A phenylalanine on one of the target's helices sits amid the binding site, between small helical residues and nonpolar side chains from the strands, with several acidic residues around the edges. The target is an SRPBCC family protein from Saccharopolyspora.

Target sequence: MPFYSTKAETDIACSAMDVYSYITNPANWDDGRPVDDPGWTLVPPGRRPAGTTWHEDRGEDWAILEAEPGRRWIVRSVDGSSSVTITYSISEVDGMTHVFRHMEIEVPEEAAIDEHARAAFACSSSGRELVTQIKHALEGARRVVLPDVPLPASTSQTS

Starting minibinder: MKKRLEEGSIGGNSARFAFFFVRAYIIVEKERPELSPEEKVELVEKLMKGDFSSYEEVEEYLR

A model of the two together, with the target as the first chain:
Amino acid sequence: MPFYSTKAETDIACSAMDVYSYITNPANWDDGRPVDDPGWTLVPPGRRPAGTTWHEDRGEDWAILEAEPGRRWIVRSVDGSSSVTITYSISEVDGMTHVFRHMEIEVPEEAAIDEHARAAFACSSSGRELVTQIKHALEGARRVVLPDVPLPASTSQTS
Amino acid sequence: MKKRLEEGSIGGNSARFAFFFVRAYIIVEKERPELSPEEKVELVEKLMKGDFSSYEEVEEYLR
């Protein structure tokens, strides 16, 4: 089966467990999902074992392929003959957490796209925007204790 | 519940983005075969910002 992938990564000034808990909280998935599954409140997706499945009303079937709290979360979405696998890899060093996000779609042969479209998919900004939003949300909450006078940003961007 | 509006319906759900990108490109190939590959990608990206509820709506829009 043909497959196409994209990846994004960022560093976040918070714990690996905070990143993991944020990513795996359905309230943060920003897909219009109603909070009407009391099971998610008791045992959120990030604490569910590999092999857990659920069905979305839009027709997708989801499965958790791997769940290691604070380290790794892999999910797969199946829509007809196509599937998307999303991998979050998380590691913390010296108070900074690195988040690596890989997304891969597999399609049937008759749905293969050309090399130009493949390259455009790989360069898509959607994954980069998502990890940046995760970073902003988590660092924004931490930043609440900072002074109300912002520091100049012009001296810190040399690498 | 308030949502981040700058992402729209596709920017916050990467699985839906991936399914739509591939499927819409195939529809564009079928309905607009005269376009260059670059023009097809531009059209797909424009379609991703639309409020389509089904791929049939995309097909009808392009006819």
């Amino acid at each position: 089966m043909p497959f196409y992938s994209t990846k994004a990564e960022t560093d976040i000034a918070c714990s690996a467990m905070d990143v993991y808990s944020y990513i795996t909280n359905p309230a943060n998935w920003d897909d219009g999902r109603p909070v009407d599954d009391p099971g998610w409140t008791l045992v959120p997706p990030g604490r569910r074992p590999a092999g857990t499945t659920w069905h979305e009303d839009r027709g997708e079937d989801w499965a958790i392929l791997e769940a290691e709290p604070g380290r790794r979360w892999i999910v797969r979405s199946v829509d007809g003959s196509s599937s998307v696998t999303i991998t979050y890899s998380i590691s913390e060093v010296d108070g900074m957490t690195h988040v690596f996000r890989h997304m891969e779609i597999e399609v049937p042969e008759e749905a293969a796209i050309d090399e130009h479209a493949r390259a455009a998919f790989a360069c898509s900004s959607s994954g980069r925007e998502l990890v940046t939003q995760i970073k902003h949300a988590l660092e924004g909450a931490r930043r609440v204790v900072l002074p109300d006078v912002p520091l100049p940003a012009s001296t810190s961007q040399t690498s | 519940m308030k949502k981040r509006l700058e992402e729209g319906s596709i920017g916050g759900n990467s699985a839906r983005f991936a399914f739509f990108f591939v499927r819409a490109y195939i529809i564009v190939e079928k309905e607009r075969p005269e376009l260059s590959p670059e023009e097809k990608v531009e059209l797909v990206e424009k379609l991703m910002k639309g409020d389509f509820s089904s791929y049939e709506e995309v097909e009808e829009y392009l006819r």

All structures and outcomes here come from computed models of the complex, not from measurement.

That phenylalanine is target Phe121, which meets Phe17, Ala18 and Phe21 of the binder's first helix. The binder's second helix lies by target His116. Each design is built on the best so far, called the reference, and compared with it. The starting sequence is the first reference.

K3H+V22L is far less likely to bind, by the model. Binder Lys3, in the opening loop, has no steady partner, while Val22 rests against target Ile105 and Ile113. Leucine may fit that spot poorly, but the variant cannot be placed reliably, so its contacts are unknown.

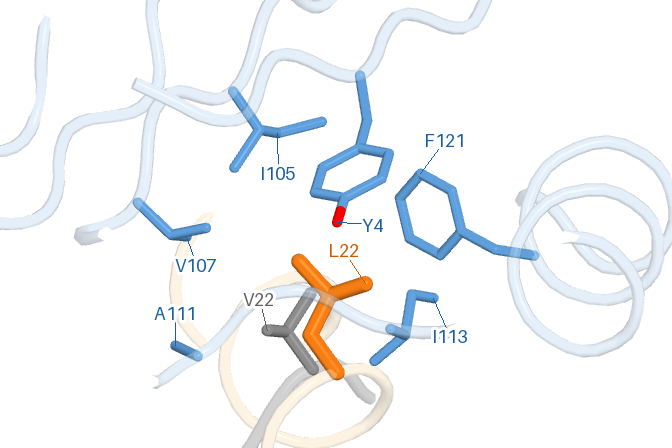
V22L, with the old side chain gray, the new one orange, and target residues including Ile105 and Ile113 blue. Only one of the repeated predictions is pictured each time, with dashes for its possible hydrogen bonds; the text goes by what most predictions agree on, which may be fewer bonds.

R4K+R16Q+F21L makes predicted binding much less likely. In the reference, Arg4 grazes target Asp30, Arg16 lies against target Arg58, and Phe21 covers target Ala117, Ala120 and Phe121. Losing the ring may outweigh any relief of repulsion between the arginines, though no dependable structure shows this.

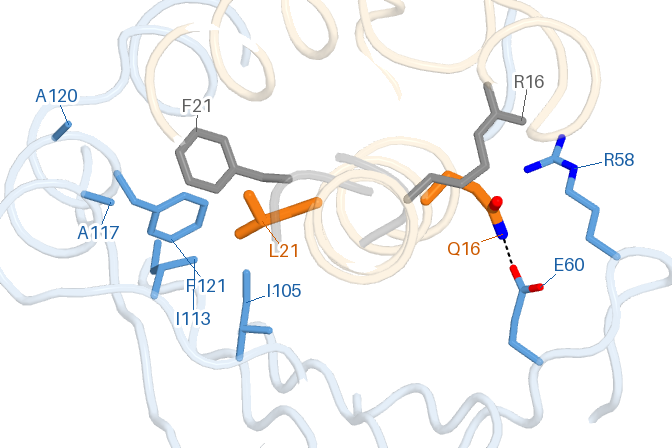
R16Q and F21L with target Arg58, Ala117, Ala120 and Phe121.

With K3S+N13L+R16E, the modelled chance of binding falls steeply. The binder's loop residue Asn13 originally touches target Asp31. Glutamate at binder position 16 might seem a good partner for target Arg58, but the site also carries acids that could repel it. The new arrangement is too uncertain to tell.

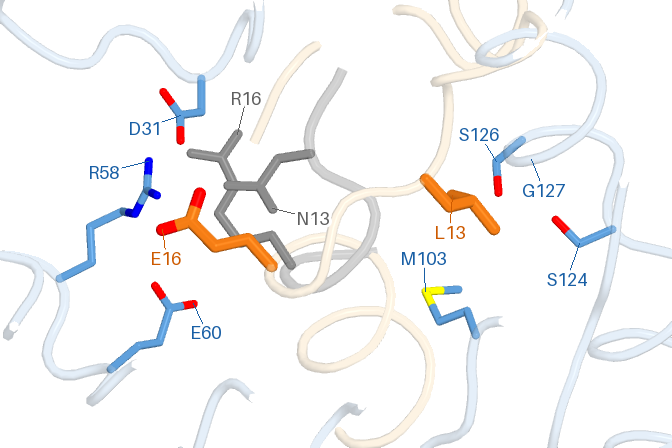
N13L and R16E, overlaid on the reference pose, with target Asp31, Arg58 and Glu60.

The model rates S14Q+P37T far less likely to bind. Binder Ser14 hydrogen-bonds to target Arg101, and Pro37, early in the second helix, leans on target His116. Either replacement could disturb its contact, and the variant has no trustworthy placement.

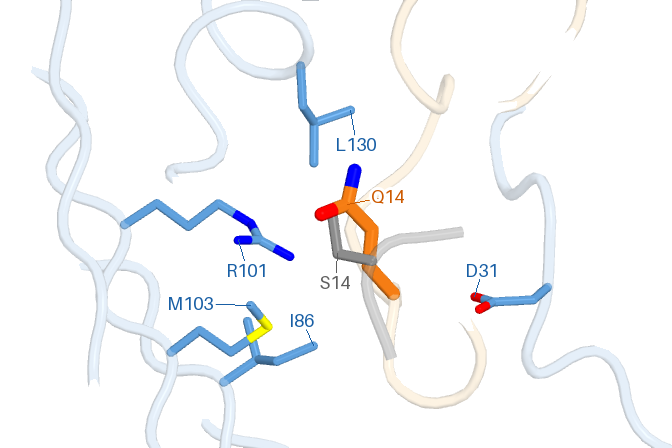
S14Q with target Asp31, Arg101 and Met103.

R16K+F21Y+V22M also leaves predicted binding far less likely. These replacements keep broadly similar chemistry, yet no clear binding mode emerges. Since binder Phe21 and Val22 face the target's nonpolar surface, an added hydroxyl or a longer chain may be hard to accommodate.

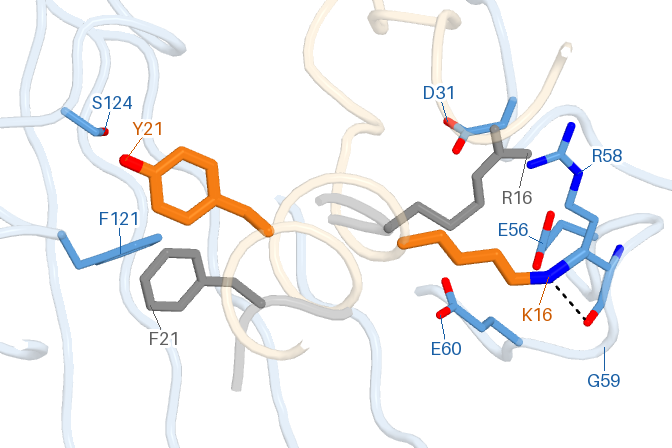
R16K and F21Y with target Glu56, Arg58, Phe121 and Ser124.

For A15V+P37Q, binding is much less likely in the model. Binder Ala15 fits against target Trp62 and Val84, where branched valine may lack room. The binder also loses its proline beside target His116, and the uncertain structure cannot separate these effects.

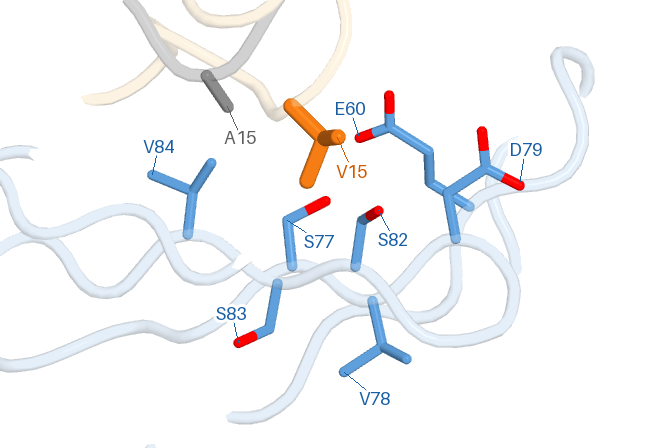
A15V with target Glu60, Ser77 and Val84.

S14N+E38T is more likely to bind, by the model, and becomes the reference. Where binder Ser14 bonded to target Arg101, Asn14 hydrogen-bonds to target Ser126 and, through its backbone, to Asp31. Its neighbours Asn13 and Ala15 also gain bonds to target Asp31, and Asn13's backbone takes up Arg101. Binder Thr38 turns a packing contact with target His116 into a hydrogen bond. Either replacement could supply the benefit.

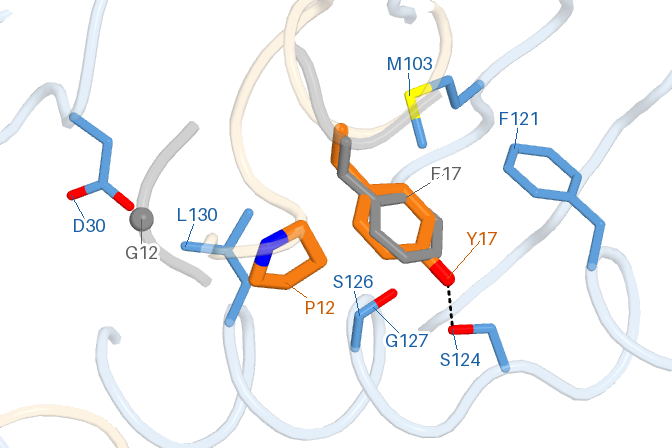
F17Y and G12P with target Asp30, Met103, Phe121 and Ser126.

That comparison passes over the design that precedes it, G12P+F17Y+A24L, which is built on the starting sequence and is predicted to be far less likely to bind than the start. Binder Gly12 brushes target Trp29, Phe17 sits among target Met103, Phe121, Ser124 and Ser126, and Ala24 has no lasting contact. Proline may restrict the loop, or tyrosine may crowd its site, but no reliable pose settles this. S14N+E38T, which follows it, is the design carried forward.

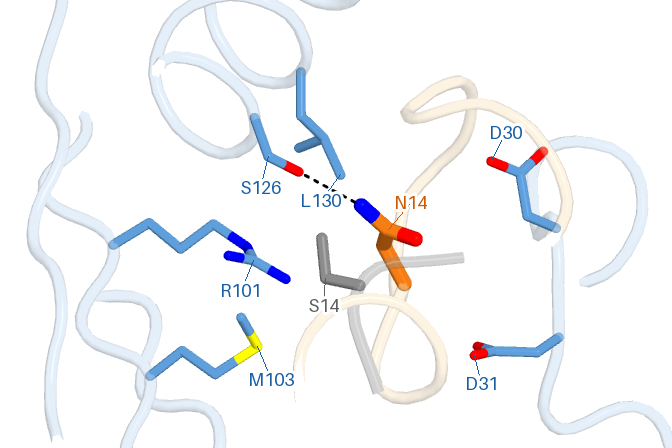
S14N with target Asp31, Arg101 and Ser126.

R16D+V41F sharply lowers the predicted likelihood of binding. In the new reference, Arg16 contacts target Asp31 and forms a salt bridge with Glu56, so aspartate would plausibly be repelled. Binder Val41 meets target Ala120, where phenylalanine may be too bulky. The variant's own contacts are unresolved.

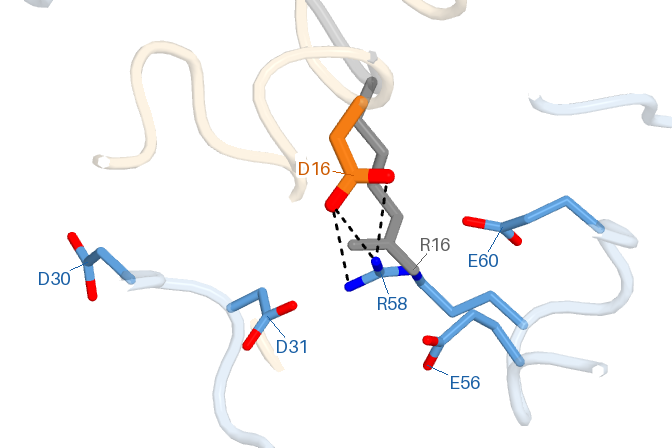
R16D with target Asp31, Glu56, Arg58 and Glu60.

N14Y+A18W comes out far less likely to bind in the model. Binder Ala18 is tucked against target Met103, Ile105 and Phe121, probably leaving little space for tryptophan. Tyrosine also removes the binder amide that bonds to target Ser126. No convincing placement is found.

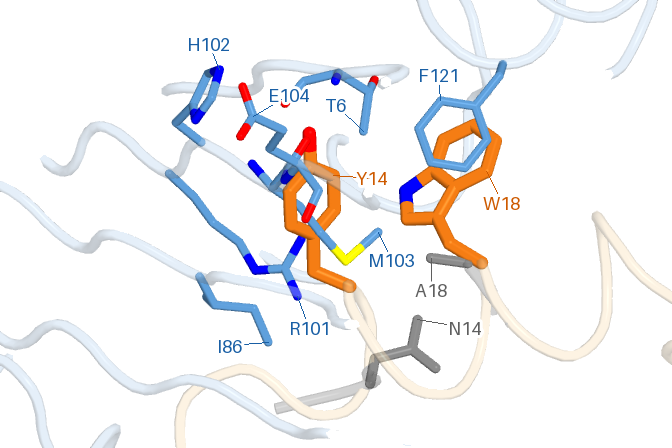
N14Y and A18W, overlaid on the reference pose, with target Arg101, Met103 and Phe121.

I10K+T38K raises the modelled likelihood of binding, and both replacements are kept. In the binder's loop, Ile10 touched target Gln133 and made a backbone hydrogen bond to Asp30, whereas Lys10's backbone bonds to target Tyr22. Binder Lys38 loses the bond to target His116 and only skims it. These contacts do not readily explain the gain.

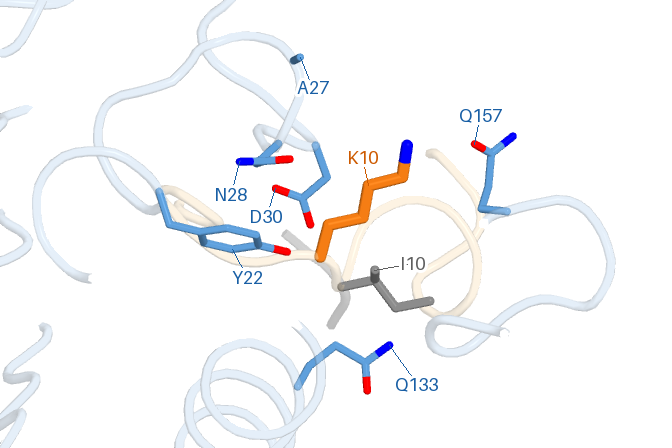
I10K with target Tyr22, Asp30 and Gln133.

G8K+S9Y+N13G is less likely to bind, according to the model. Binder positions 8 and 9 make only glancing contacts before and after. Asn13, however, lies against target Trp29 and Trp62 and bonds to the Asp31 backbone, while glycine offers just a backbone bond to target Arg101. Losing that side chain is a plausible cause.

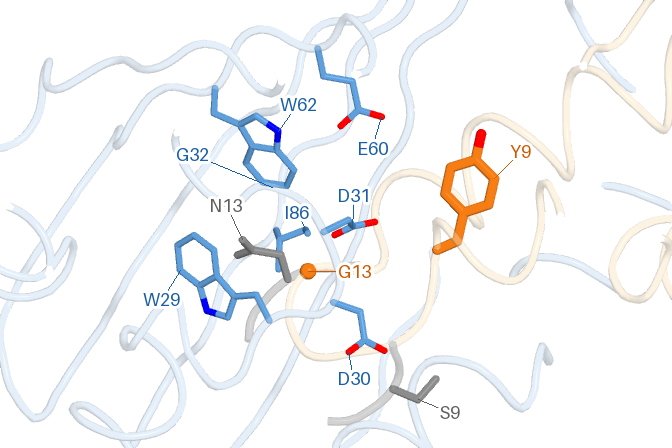
N13G and S9Y with target Trp29, Asp31 and Trp62.

With G12V+N14Y, predicted binding becomes less likely. Binder Val12 trades glycine's backbone bond to target Tyr88 for one to Asn28, and presses against target Tyr22, Asn28 and Tyr88. Binder Tyr14 keeps the backbone bond to target Asp31, while Phe19 loses touch with target Glu60. The added bulk may shift the loop unfavorably despite the new contacts.

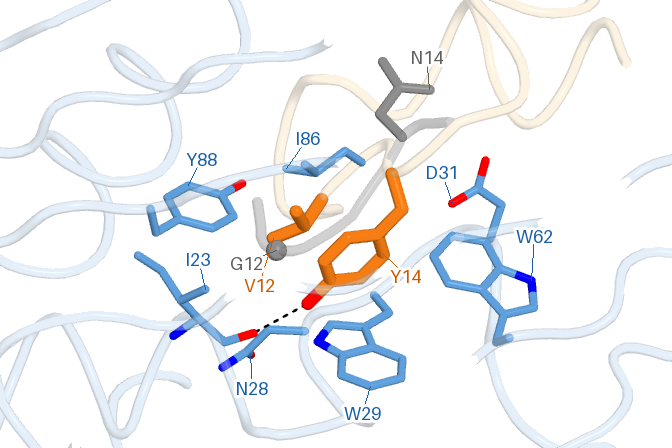
G12V and N14Y with target Asn28, Asp31 and Tyr88.

The model finds S9Y+F17E less likely to bind. Binder Tyr9 gains contact with target Asp30, and Glu17 hydrogen-bonds to target Ser126, but the ring that met target Met103 and Phe121 is gone. A polar bond probably does not repay that lost nonpolar packing.

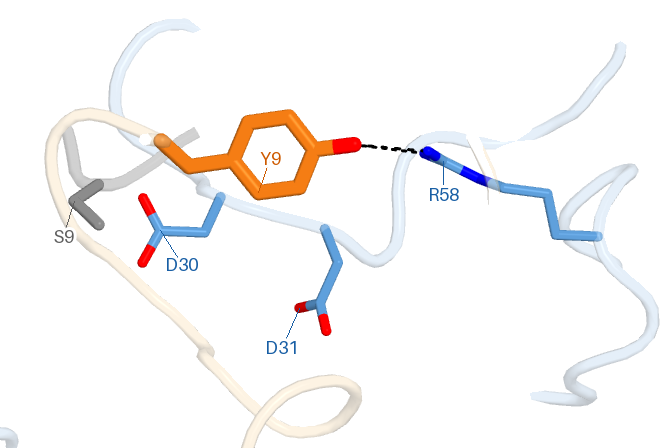
S9Y, with the reference binder overlaid on the new pose, beside target Asp30, Asp31 and Arg58.

G11Q+N13M+A18W makes binding far less likely in the prediction. Binder Gly11 lightly touches target residues including Trp29 and Leu130, methionine cannot reproduce Asn13's amide bonding, and tryptophan again replaces the enclosed Ala18. Crowding would fit both designs containing A18W, but neither isolates it or gives a reliable structure.

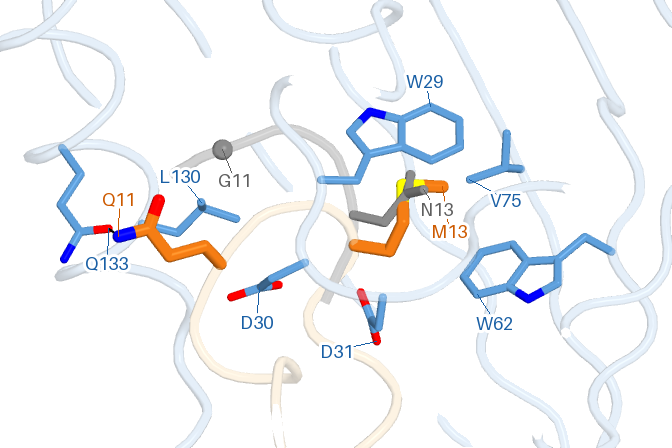
N13M and G11Q with target Trp29, Asp31, Trp62 and Leu130.

For F21M+I26L, the computed chance of binding drops a long way. Binder Met21 keeps target Phe121 but loses Ala117 and Ala120, and position 26, further along the helix, moves from target Ala111 to Ile113. Binder Phe17 and Ala18 also lose target Phe121, suggesting that the ring at 21 helps seat its neighbours.

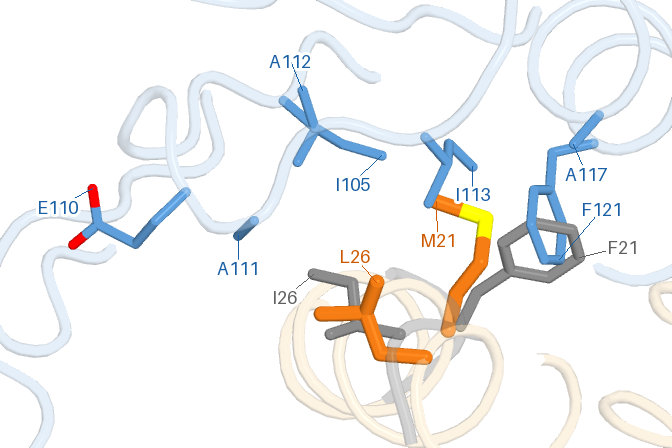
F21M and I26L with target Ala111, Ile113, Ala117 and Phe121.

F17Q+F19R is predicted to be less likely to bind. Binder Phe19 spreads across the target's strands, including Val84 and Ile105. Arginine gives up Ile105 but forms salt bridges with target Glu60 and Asp79 and hydrogen bonds with Ser77 and Ser82. Binder Gln17 merely brushes target Ser126, so lost packing there may mask any value in the arginine.

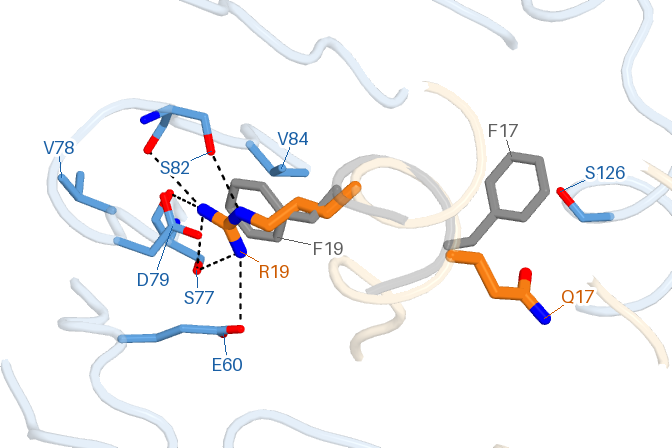
F19R and F17Q with target Glu60, Ser77, Asp79 and Ser126.

By the model, F17Q+F21K is far less likely to bind. Binder Gln17 has no stable contact, and Lys21 reaches target Phe121 and Ser124 but leaves Ala117 and Ala120. Binder Ala18 and Phe19 lose target Phe121 and Ile105, respectively. Removing both rings appears to unsettle the helix face.

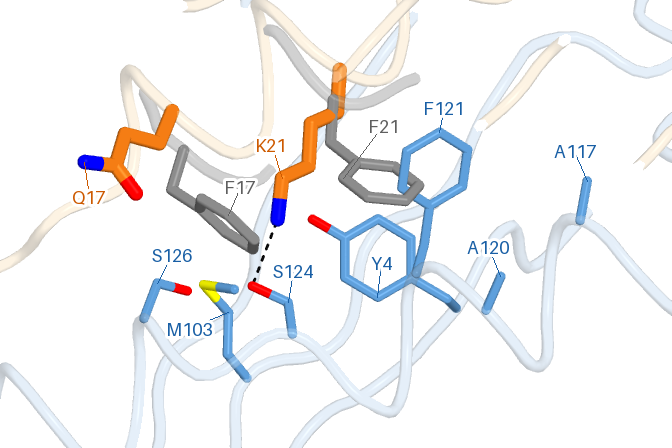
F21K and F17Q with target Met103, Ala117, Phe121 and Ser124.

I26N+K38Y+K40R is more likely to bind in the model, and is carried forward. Binder Asn26 keeps isoleucine's contact with target Ala111 and adds a hydrogen bond to its backbone. Tyr38 rests on target His116, which lysine only skimmed, and Arg40 forms a salt bridge with target Asp114 where Lys40 had no steady partner. Binder Arg23 also gains a salt bridge with target Asp79. The benefit may be shared among these contacts.

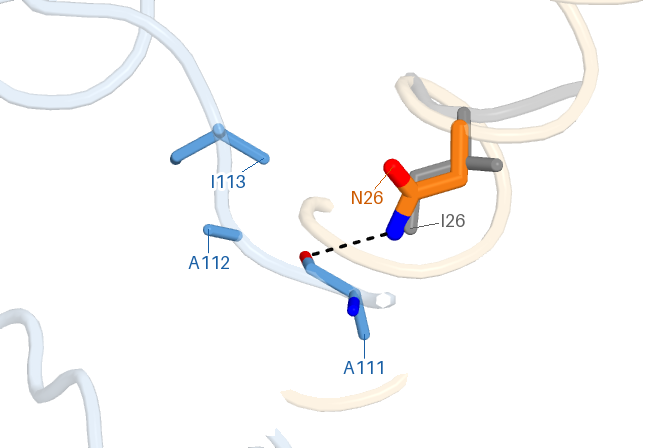
I26N with target Ala111, Ala112 and Ile113.

This design is the best overall. It carries I10K+S14N+I26N+E38Y+K40R and is predicted to be far more likely to bind than the start.

Final sequence: MKKRLEEGSKGGNNARFAFFFVRAYNIVEKERPELSPYERVELVEKLMKGDFSSYEEVEEYLR

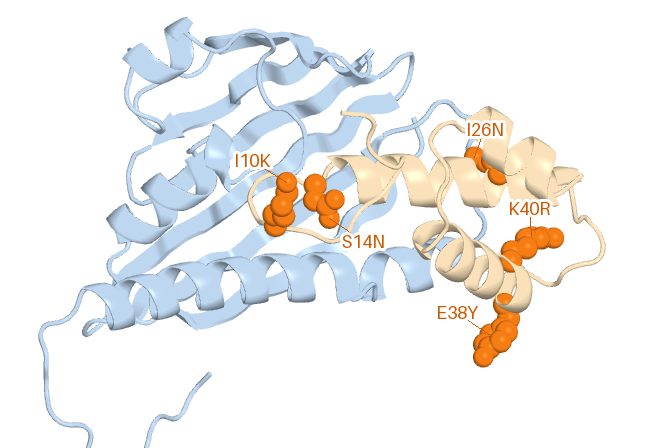
The final complex, with the target pale blue, the binder pale orange, and side chains that differ from the start as orange spheres.

The predictions favor a binder whose first helix keeps a closely fitted nonpolar face: Phe17 and Phe21 around target Phe121, Phe19 across the strands, small alanines at 15 and 18, and valine at 22. In the preceding loop they favor Gly12 and asparagines at 13 and 14, with hydrogen bonds centred on target Asp31, followed by Arg16 toward target Glu56 and Glu60.

Around that core, the favored binder offers an amide at 26 to the backbone of target Ala111, an aromatic ring at 38 to target His116, and arginines at 23 and 40 to target Asp79 and Asp114. The predictions argue against bulk at binder positions 15 and 18, acids at 16, and replacing the rings at 17 and 21, even with similar residues. Because every design combines replacements, each preference for a single position remains an inference.